Nanobody variants against a Myxococcota tRNA methyltransferase

The binder covers a helix and the neighbouring strand on the surface of tRNA (guanine-N(7)-)-methyltransferase from Myxococcota, a patch where small and nonpolar side chains lie among glutamates and arginines. All structures and binding changes here are computed, and none has been checked by measurement.

Target: MTTPPPIRYGLMARTVPDGDVDLRTLVPGEGPLELEIGFGRGRFLMERARAAPGSRIIGMEIKAKWAHLVEERRAREGITNAVALRADARAVLPRCGPDGCLARVFVLFPDPWWKKRHEKRKVVDETFLDHVARLLAPGGELFVESDVEDRAEGMRERIAAQGSFVIEPCEANPYGARSNREVRADEDGLPIYRVLGRKRA

Starting nanobody: QVQLQESGGGLVQAGGSLRLSCAASGSLSKNYLVGWYRQAPGKLRELVAAIAGSGYTNYADSVKGRFTISRDNAKNTVYLQMNSLKAEDTAVYYCNADDIYSGPDGEYWGQGTQVTVSS

In silico complex, binder last:
């Protein structure tokens, strides 16, 4: 009995087109355009698409396995107002446009690479924030969740220091959708730290 | 309520230096992000530099390596040291203080100070 060959999700996952990308073309329709970065197993992406049927939601996930499986599930469940793409958003956003095309950006429980000294990376860094600010419409929202207080506070400071955002008080998730991490934290009675940045008018 | 007063602007030759100061009328807690913005004629206002209560700093790409923001909490004052000045640095510079836990009502702006860099 032989083991099956490993699945090559990198060849199967739907990707962002090469070159300059018009984000408005990635999901059909005319509603407000939203972006989830690091959608993982896709619970928030799928729930948000159902909770906001008038919106269009783009998901970007760097892990090809999850990008493929979530896009396959999206199609199978008949959700037409979302797409799940394999992408490194930090590499892709610089070539995305048009400026001001996004109503909302979601960064939920980003992977904490900072535990490895040599490979410390912050998902919410200055370059990422510059492109998020560029792509958000005036009055648009950047919403971040974390289960680590110091990480959330650092992200609050970085969002405010980017210069295009005003931080608004945010004690709850107002979007009618929860990530797997949020559901687990709620079930376990664990705290969730939230940052809401509003793009200046 | 916080009032902000900028000083240190003026005329300087290209390659020269200026130090801007922003004095706050009240105590700036560690909740305040303090920054310098600038606006040249016909352009949108842009961030130049910001410093958080934690000491975290951010700089516009156009000024990295030339400008330094610093904060003296005992004097309720934030400084912008501007070195290797270029003609494109000519603008009105505004101080901003933002209590990042209070929402829009916790944000304050100075009146601005003119910086002019001649060739």
């Amino acid at each position: 009995m032989t083991t099956p060959p490993p699945i090559r999700y990198g060849l199967m996952a739907r990707t962002v087109p090469d070159g300059d990308v018009d984000l408005r073309t990635l999901v059909p329709g005319e509603g407000p355009l939203e972006l989830e970065i690091g959608f993982g197993r896709g619970r928030f992406l799928m729930e948000r698409a159902r909770a906001a049927p008038g919106s269009r939601i783009i998901g970007m996930e760097i892990k090809a396995k999850w990008a493929h499986l979530v896009e396959e599930r999206r199609a199978r469940e008949g959700i037409t107002n979302a797409v799940a793409l394999r992408a490194d958003a930090r590499a892709v956003l610089p070539r995305c446009g048009p400026d001001g095309c996004l109503a909302r950006v979601f960064v939920l429980f980003p992977d904490p690479w900072w535990k490895k000294r040599h490979e410390k990376r912050k998902v919410v860094d200055e370059t990422f924030l510059d492109h998020v600010a560029r792509l958000l419409a005036p009055g648009g929202e950047l919403f971040v969740e974390s289960d680590v207080e110091d990480r959330a506070e650092g992200m609050r400071e970085r969002i405010a220091a980017q210069g295009s955002f005003v931080i608004e008080p945010c004690e709850a998730n107002p979007y009618g959708a929860r990530s797997n991490r949020e559901v687990r934290a709620d079930e376990d009675g664990l705290p969730i730290y939230r940052v809401l940045g509003r793009k200046r008018a | 309520q916080v009032q902000l007063q900028e000083s240190g602007g003026g005329l300087v030759q290209a390659g020269g230096s200026l130090r801007l100061s922003c004095a706050a009328s009240g105590s700036l807690s560690k909740n305040y992000l303090v920054g310098w913005y600038r606006q040249a004629p016909g352009k949108l206002r842009e961030l130049v530099a910001a410093i958080a209560g934690s000491g975290y700093t951010n700089y516009a790409d156009s000024v990295k390596g030339r400008f330094t923001i610093s904060r003296d909490n005992a004097k309720n004052t934030v400084y912008l040291q501007m070195n290797s000045l270029k003609a494109e640095d000519t603008a009105v510079y505004y101080c901003n203080a933002d209590d990042i836990y209070s929402g829009p009502d916790g944000e304050y702006w100075g009146q601005g100070t003119q910086v002019t860099v001649s060739s």

Numbering is sequential along each chain, with no antibody scheme. Residues numbered up to 119 here are the binder's, and higher ones are the target's. The starting design is the current lead until a variant improves on it.

1. The L33E and T57L changes are predicted to hurt badly, and the variant finds no reliable docking position. Leu33 in CDR1 rests on the target's Ala160 and Ala161, while Thr57 in CDR2 only grazes Glu126. A carboxylate against two methyl groups is the likelier problem, though the mutations are not tested separately.

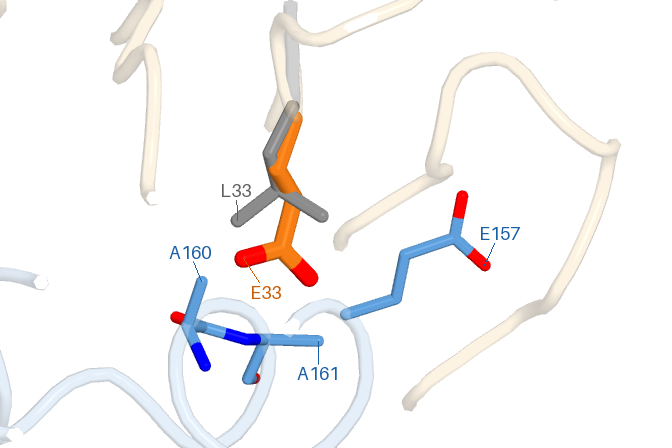
L33E near target Glu157, Ala160 and Ala161, laid onto the earlier pose, with the old side chain gray, the new one orange and target residues blue. Each close-up shows one of several predicted models, with close polar atoms joined by dashes; the text counts only contacts that most of the models share.

2. Adding G53S, N58Q and Y101F should make binding far weaker, with no dependable complex modelled. Gly53 skims the target's Glu157, Asn58 hydrogen-bonds to the Ala161 backbone, and Tyr101 in CDR3 hydrogen-bonds to Glu153. Serine adds bulk, glutamine may overreach and phenylalanine lacks the hydroxyl, so the cause is unresolved.

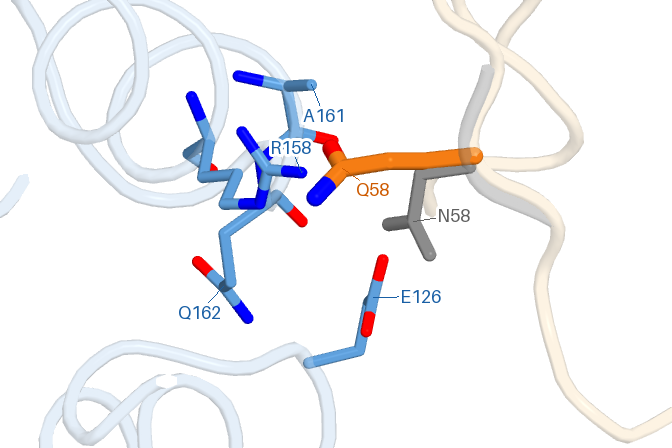
N58Q on the earlier pose, near target Arg158, Ala161 and Gln162.

3. Carrying A52R and I100E, the binder is expected to attach much less firmly, and its placement becomes uncertain. Ala52 sits against the target's Glu157, and Ile100 lies across Arg156, Glu157, Ala160 and Ile167. Both new charges have potential partners nearby, but arginine may be too large and glutamate gives up nonpolar packing.

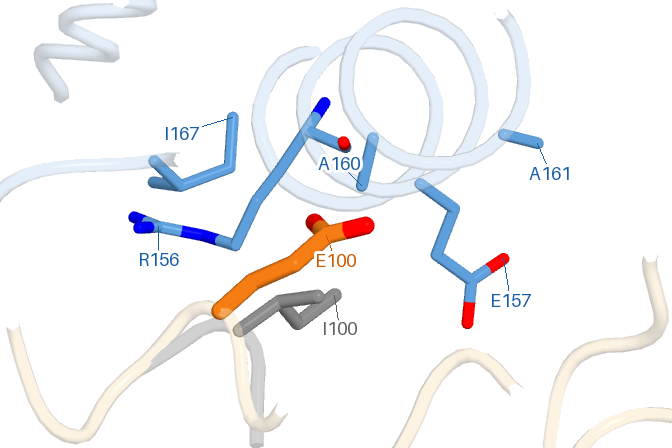
I100E on the earlier pose, near target Arg156, Glu157, Ala160 and Ile167.

4. The L33W and S54H changes seem, in the model, to hurt severely, leaving no trustworthy arrangement. Tryptophan may crowd the target alanines that Leu33 covers. Ser54 in CDR2 hydrogen-bonds to Glu157 through both backbone and side chain, a close fit that a histidine ring probably cannot copy.

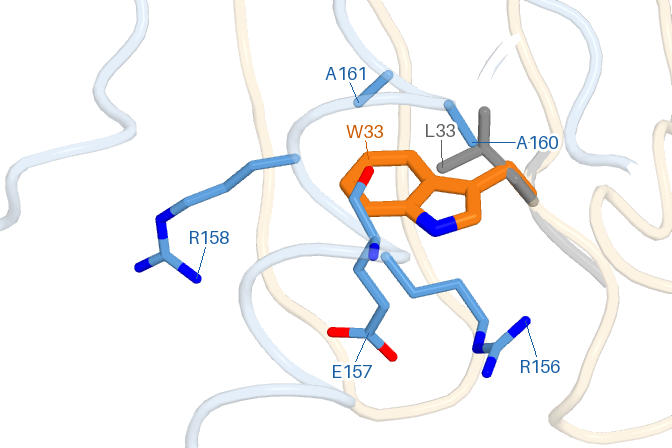
L33W on the earlier pose, near target Glu157, Ala160 and Ala161.

5. Adding L33I and Y56D is predicted to weaken binding greatly, and docking is unresolved. Isoleucine keeps Leu33's nonpolar character but branches earlier. Tyr56 in CDR2 lies on the target's Glu126, Arg158 and Ala161 and hydrogen-bonds to Glu126. Aspartate removes that ring and may repel the glutamate.

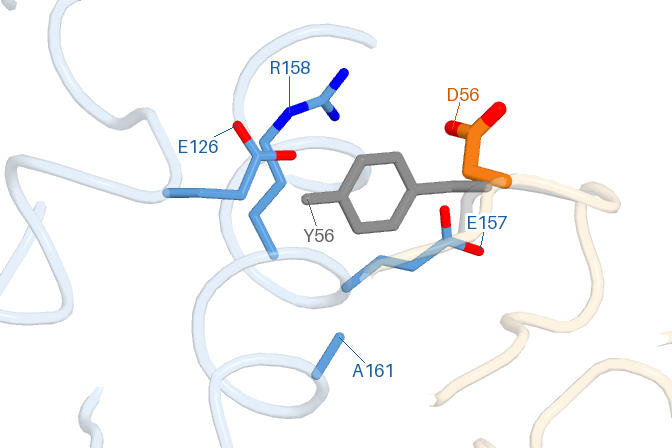
Y56D on the earlier pose, near target Glu126, Arg158 and Ala161.

6. Carrying D98R, G103P and E107D in CDR3, the binder is predicted to hold far less firmly, with no settled position. Asp98 has no lasting target contact, Gly103 brushes the stretch from Val166 to Pro169, and Glu107 forms a salt bridge with Arg200. Proline could distort the loop, or the new arginine could repel Arg200. Aspartate retains the charge at 107.

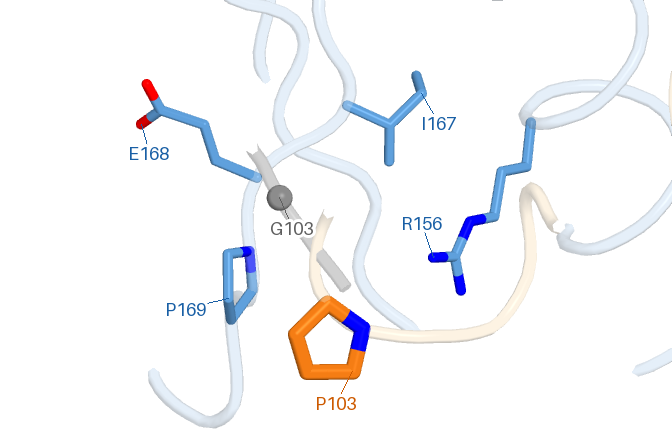
G103P near target Ile167, Glu168 and Pro169.

7. The Y56W, T57S and Y101I changes are computed to hurt badly, and no convincing complex emerges. Tryptophan alters the ring and donor facing the target's Glu126, while serine trims a marginal contact. Isoleucine cannot reproduce Tyr101's hydrogen bond to Glu153 and may fit Arg156 less well.

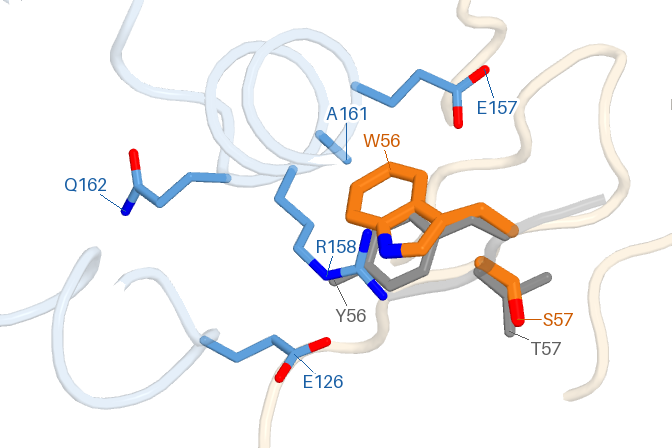
Y56W and T57S on the earlier pose, near target Glu126, Arg158 and Ala161.

8. Adding S54I, T57K and I100T should make predicted binding much weaker, and the model cannot place the binder reliably. Lys57 might pair with the target's Glu126, but position 54 loses its hydroxyl for Glu157, and position 100 becomes smaller and more polar against Ile167. Either loss could outweigh any gain.

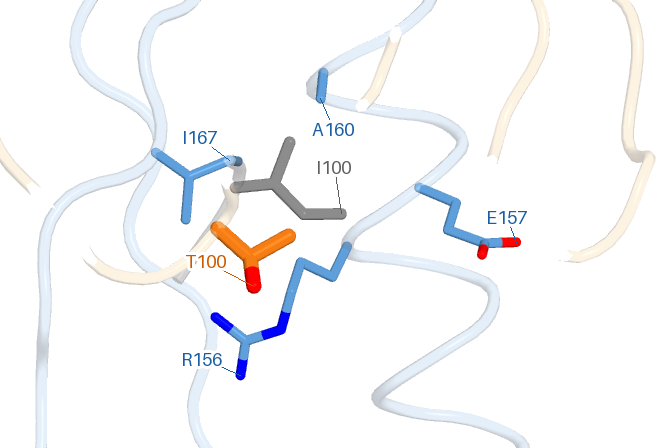
I100T on the earlier pose, near target Arg156, Ala160 and Ile167.

9. Carrying G103V and E107W, the binder is expected to attach far less firmly, again without a clear docking position. Valine adds a branched side chain where the loop passes the target strand, and tryptophan removes the charge that pairs with Arg200. Both are plausible causes.

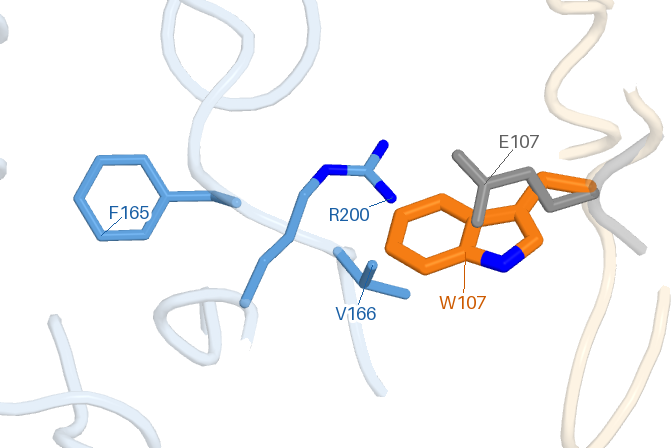
E107W on the earlier pose, near target Phe165, Val166 and Arg200.

10. The Y32F and D105A changes seem, by prediction, to help, and this variant becomes the current lead. Neither position 32 in CDR1 nor 105 in CDR3 keeps in touch with the target, before or after. The contacts do not explain the gain, which may come from loop shape or reduced negative charge.

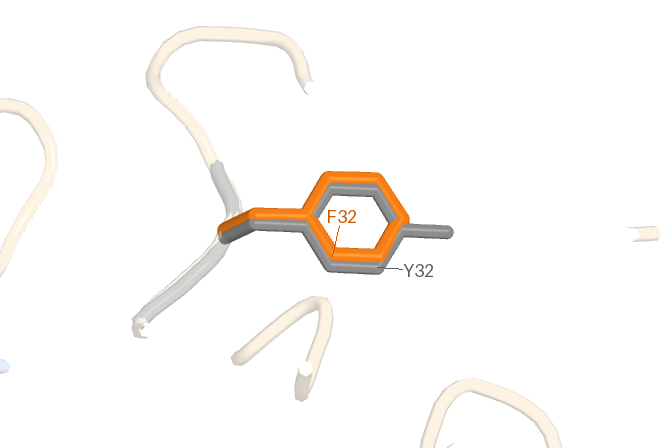
Y32F, with no target residue close enough to be drawn.

11. Adding L28I, D98Q and Y101F is predicted to tighten binding, and all three carry forward in the current lead. Unlike Asp98, Gln98 reaches the target strand, lying against Val166 and hydrogen-bonding to the Ile167 backbone. Gly103 also gains a backbone-to-backbone hydrogen bond with Ile167. Phe101 meets Glu153 and Arg156, where the previous lead's tyrosine meets only Arg156, and position 28 in CDR1 stays out of contact. Better strand pairing is a likely explanation, though no mutation is isolated.

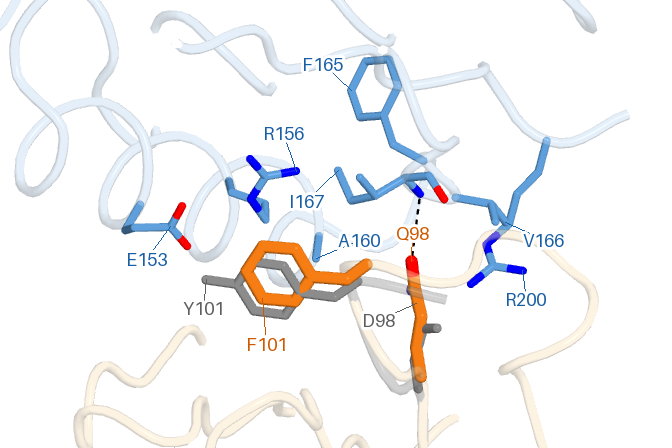
Y101F and D98Q near target Glu153, Arg156, Val166 and Ile167.

12. Carrying S54R and Y56A, the binder is predicted to attach much less firmly, and its position is no longer well defined. Arginine complements the charge of the target's Glu157 but may not fit where Ser54 bonds. Alanine removes the ring covering Glu126, Arg158 and Ala161.

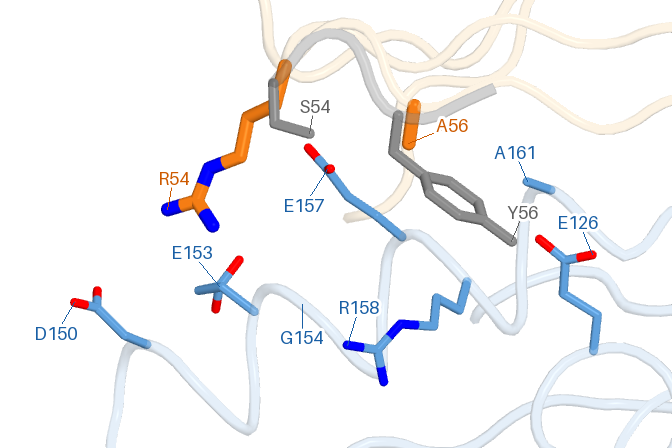
S54R and Y56A near target Glu126, Glu157, Arg158 and Ala161.

13. The Y56Q and G103V changes appear, in the model, to hurt severely, with no credible docking. Glutamine can donate a hydrogen bond but lacks Tyr56's flat packing surface. Valine may disturb the backbone geometry that lets Gly103 pair with the target's Ile167.

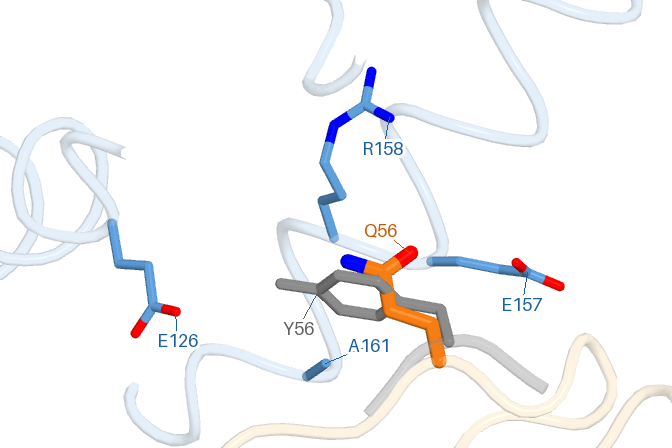
Y56Q near target Glu126, Arg158 and Ala161.

14. Adding I100V and F101Y should leave predicted binding about the same, so the current lead stays. Valine keeps contact with the target's Arg156 and Ile167 but no longer reaches Glu157. Tyrosine adds a hydrogen bond to Glu153. A small loss and a small gain may cancel, or neither may matter much.

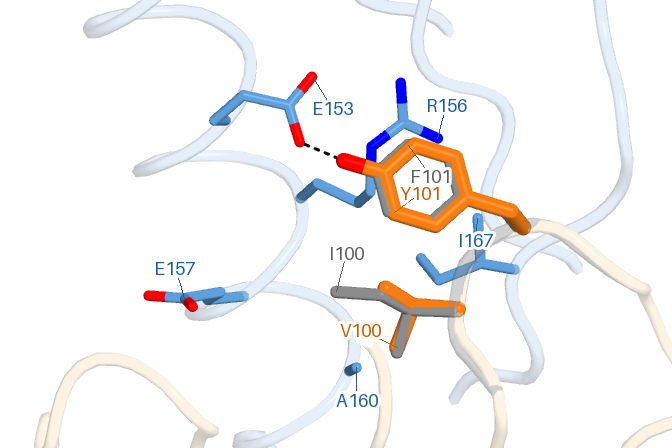
I100V and F101Y near target Glu153, Arg156, Glu157 and Ile167.

15. Carrying Y56S and G103N, the binder is expected to hold far less firmly. Ser56 falls out of contact with the target, and Asn103 only grazes Pro169, losing the bond to Ile167. Ser54's backbone bond to Glu157 and Pro104's contact with Val166 also disappear, although Ile100 picks up Ala160. Both CDR2 and CDR3 appear to loosen.

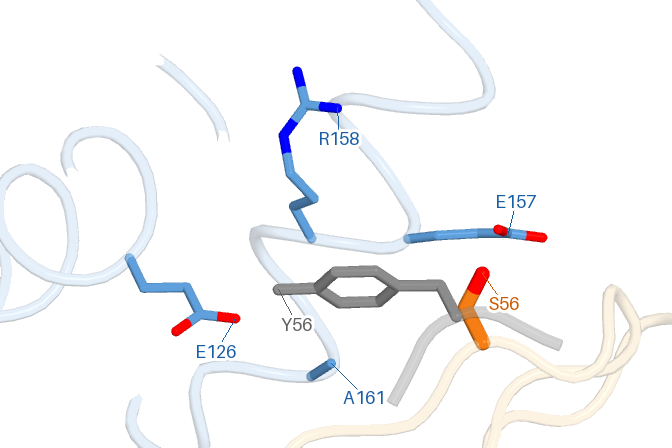
Y56S near target Glu126, Arg158 and Ala161.

16. The F101Y and E107D changes are predicted to help, and the variant becomes the current lead. Tyr101 regains the hydrogen bond to the target's Glu153 while still lying against Glu153 and Arg156. The shorter Asp107 keeps the salt bridge to Arg200, which now hydrogen-bonds to the binder's Asn96 in place of framework Tyr37. Either mutation may contribute. Since E107D is tolerated here, it is the least likely culprit in variant 6.

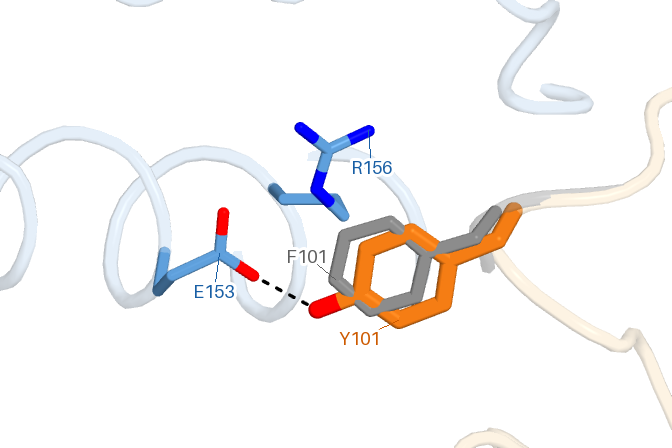
F101Y near target Glu153 and Arg156.

17. Adding S54K and Y101K is expected to make binding far weaker. Each lysine replaces a hydrogen-bond partner of a target glutamate, yet neither forms a salt bridge. Lys54 merely skims Glu157, Lys101 leaves Glu153 and Arg156 for a glancing contact with Pro169, and Ile100 loses Glu157. Opposite charge alone seems a poor substitute for fit.

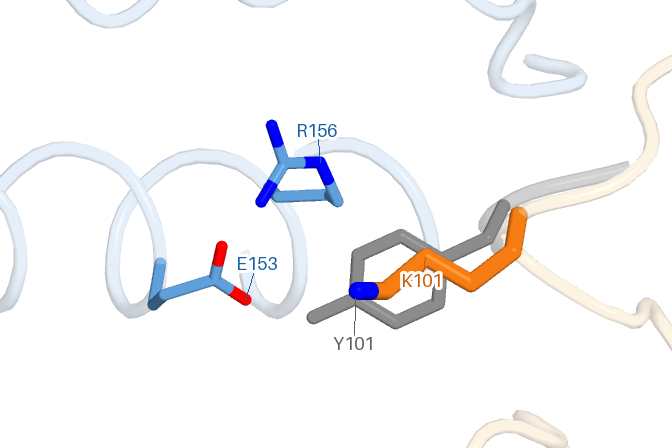
Y101K near target Glu153 and Arg156.

18. Carrying S54V and Y56F, the binder is predicted to attach less firmly. Val54 loses the hydrogen bonds to the target's Glu157, and Ala52 also leaves that residue. Phe56 still covers Arg158 and Ala161 but cannot bond to Glu126. The retained ring may explain why this drop is milder than in other variants at these positions.

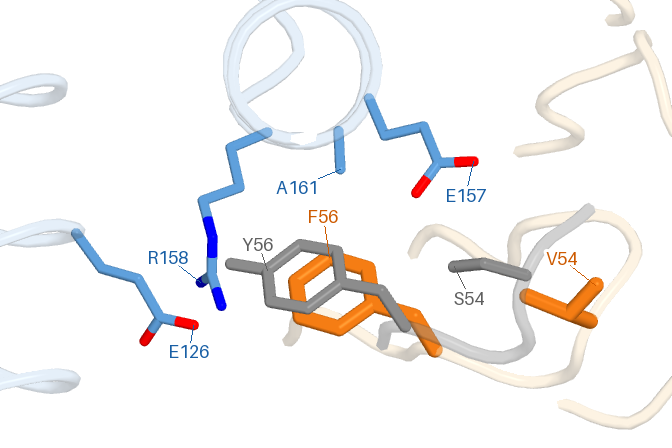
Y56F and S54V near target Glu126, Glu157, Arg158 and Ala161.

The best design overall is variant 16, which carries L28I, Y32F, D98Q, D105A and E107D, with Tyr101 restored. It is predicted to bind far better than the start, through a confidently modelled interface.

Final nanobody: QVQLQESGGGLVQAGGSLRLSCAASGSISKNFLVGWYRQAPGKLRELVAAIAGSGYTNYADSVKGRFTISRDNAKNTVYLQMNSLKAEDTAVYYCNAQDIYSGPAGDYWGQGTQVTVSS

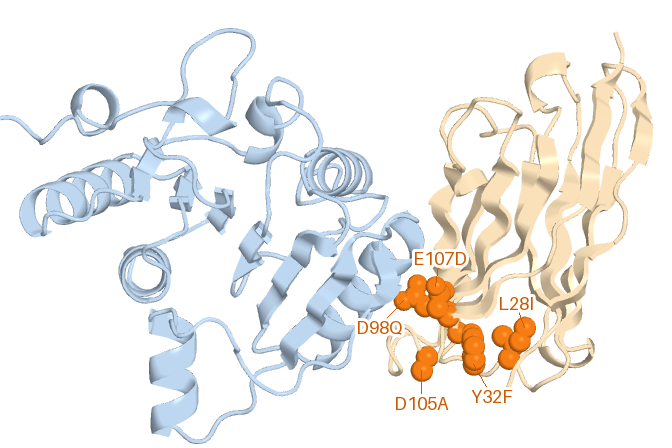
The final complex, with the target pale blue, the binder pale orange and side chains that differ from the start shown as orange spheres.

Along the target helix, the predictions favor close nonpolar packing bordered by neutral hydrogen-bond donors. The binder's Leu33 and Ala50 cover the alanine patch, Asn58 bonds to the Ala161 backbone, and framework Tyr37 and Leu47 meet Gly163. Ser54 and Tyr56 supply hydroxyls to Glu157 and Glu126. Position 100 suits a branched nonpolar residue, isoleucine or possibly valine, and 101 suits an aromatic ring, with tyrosine also bonding to Glu153.

Along the target strand, they favor Gln98 and Gly103 for backbone hydrogen bonds, Pro104 against Val166, and an acidic residue at 107 for Arg200. They disfavor charges at 33 or 100, long basic side chains in place of the hydroxyl-bearing residues, and replacement of Ser54, Tyr56 or Gly103. Every variant combines mutations, so these preferences for individual positions remain inferences.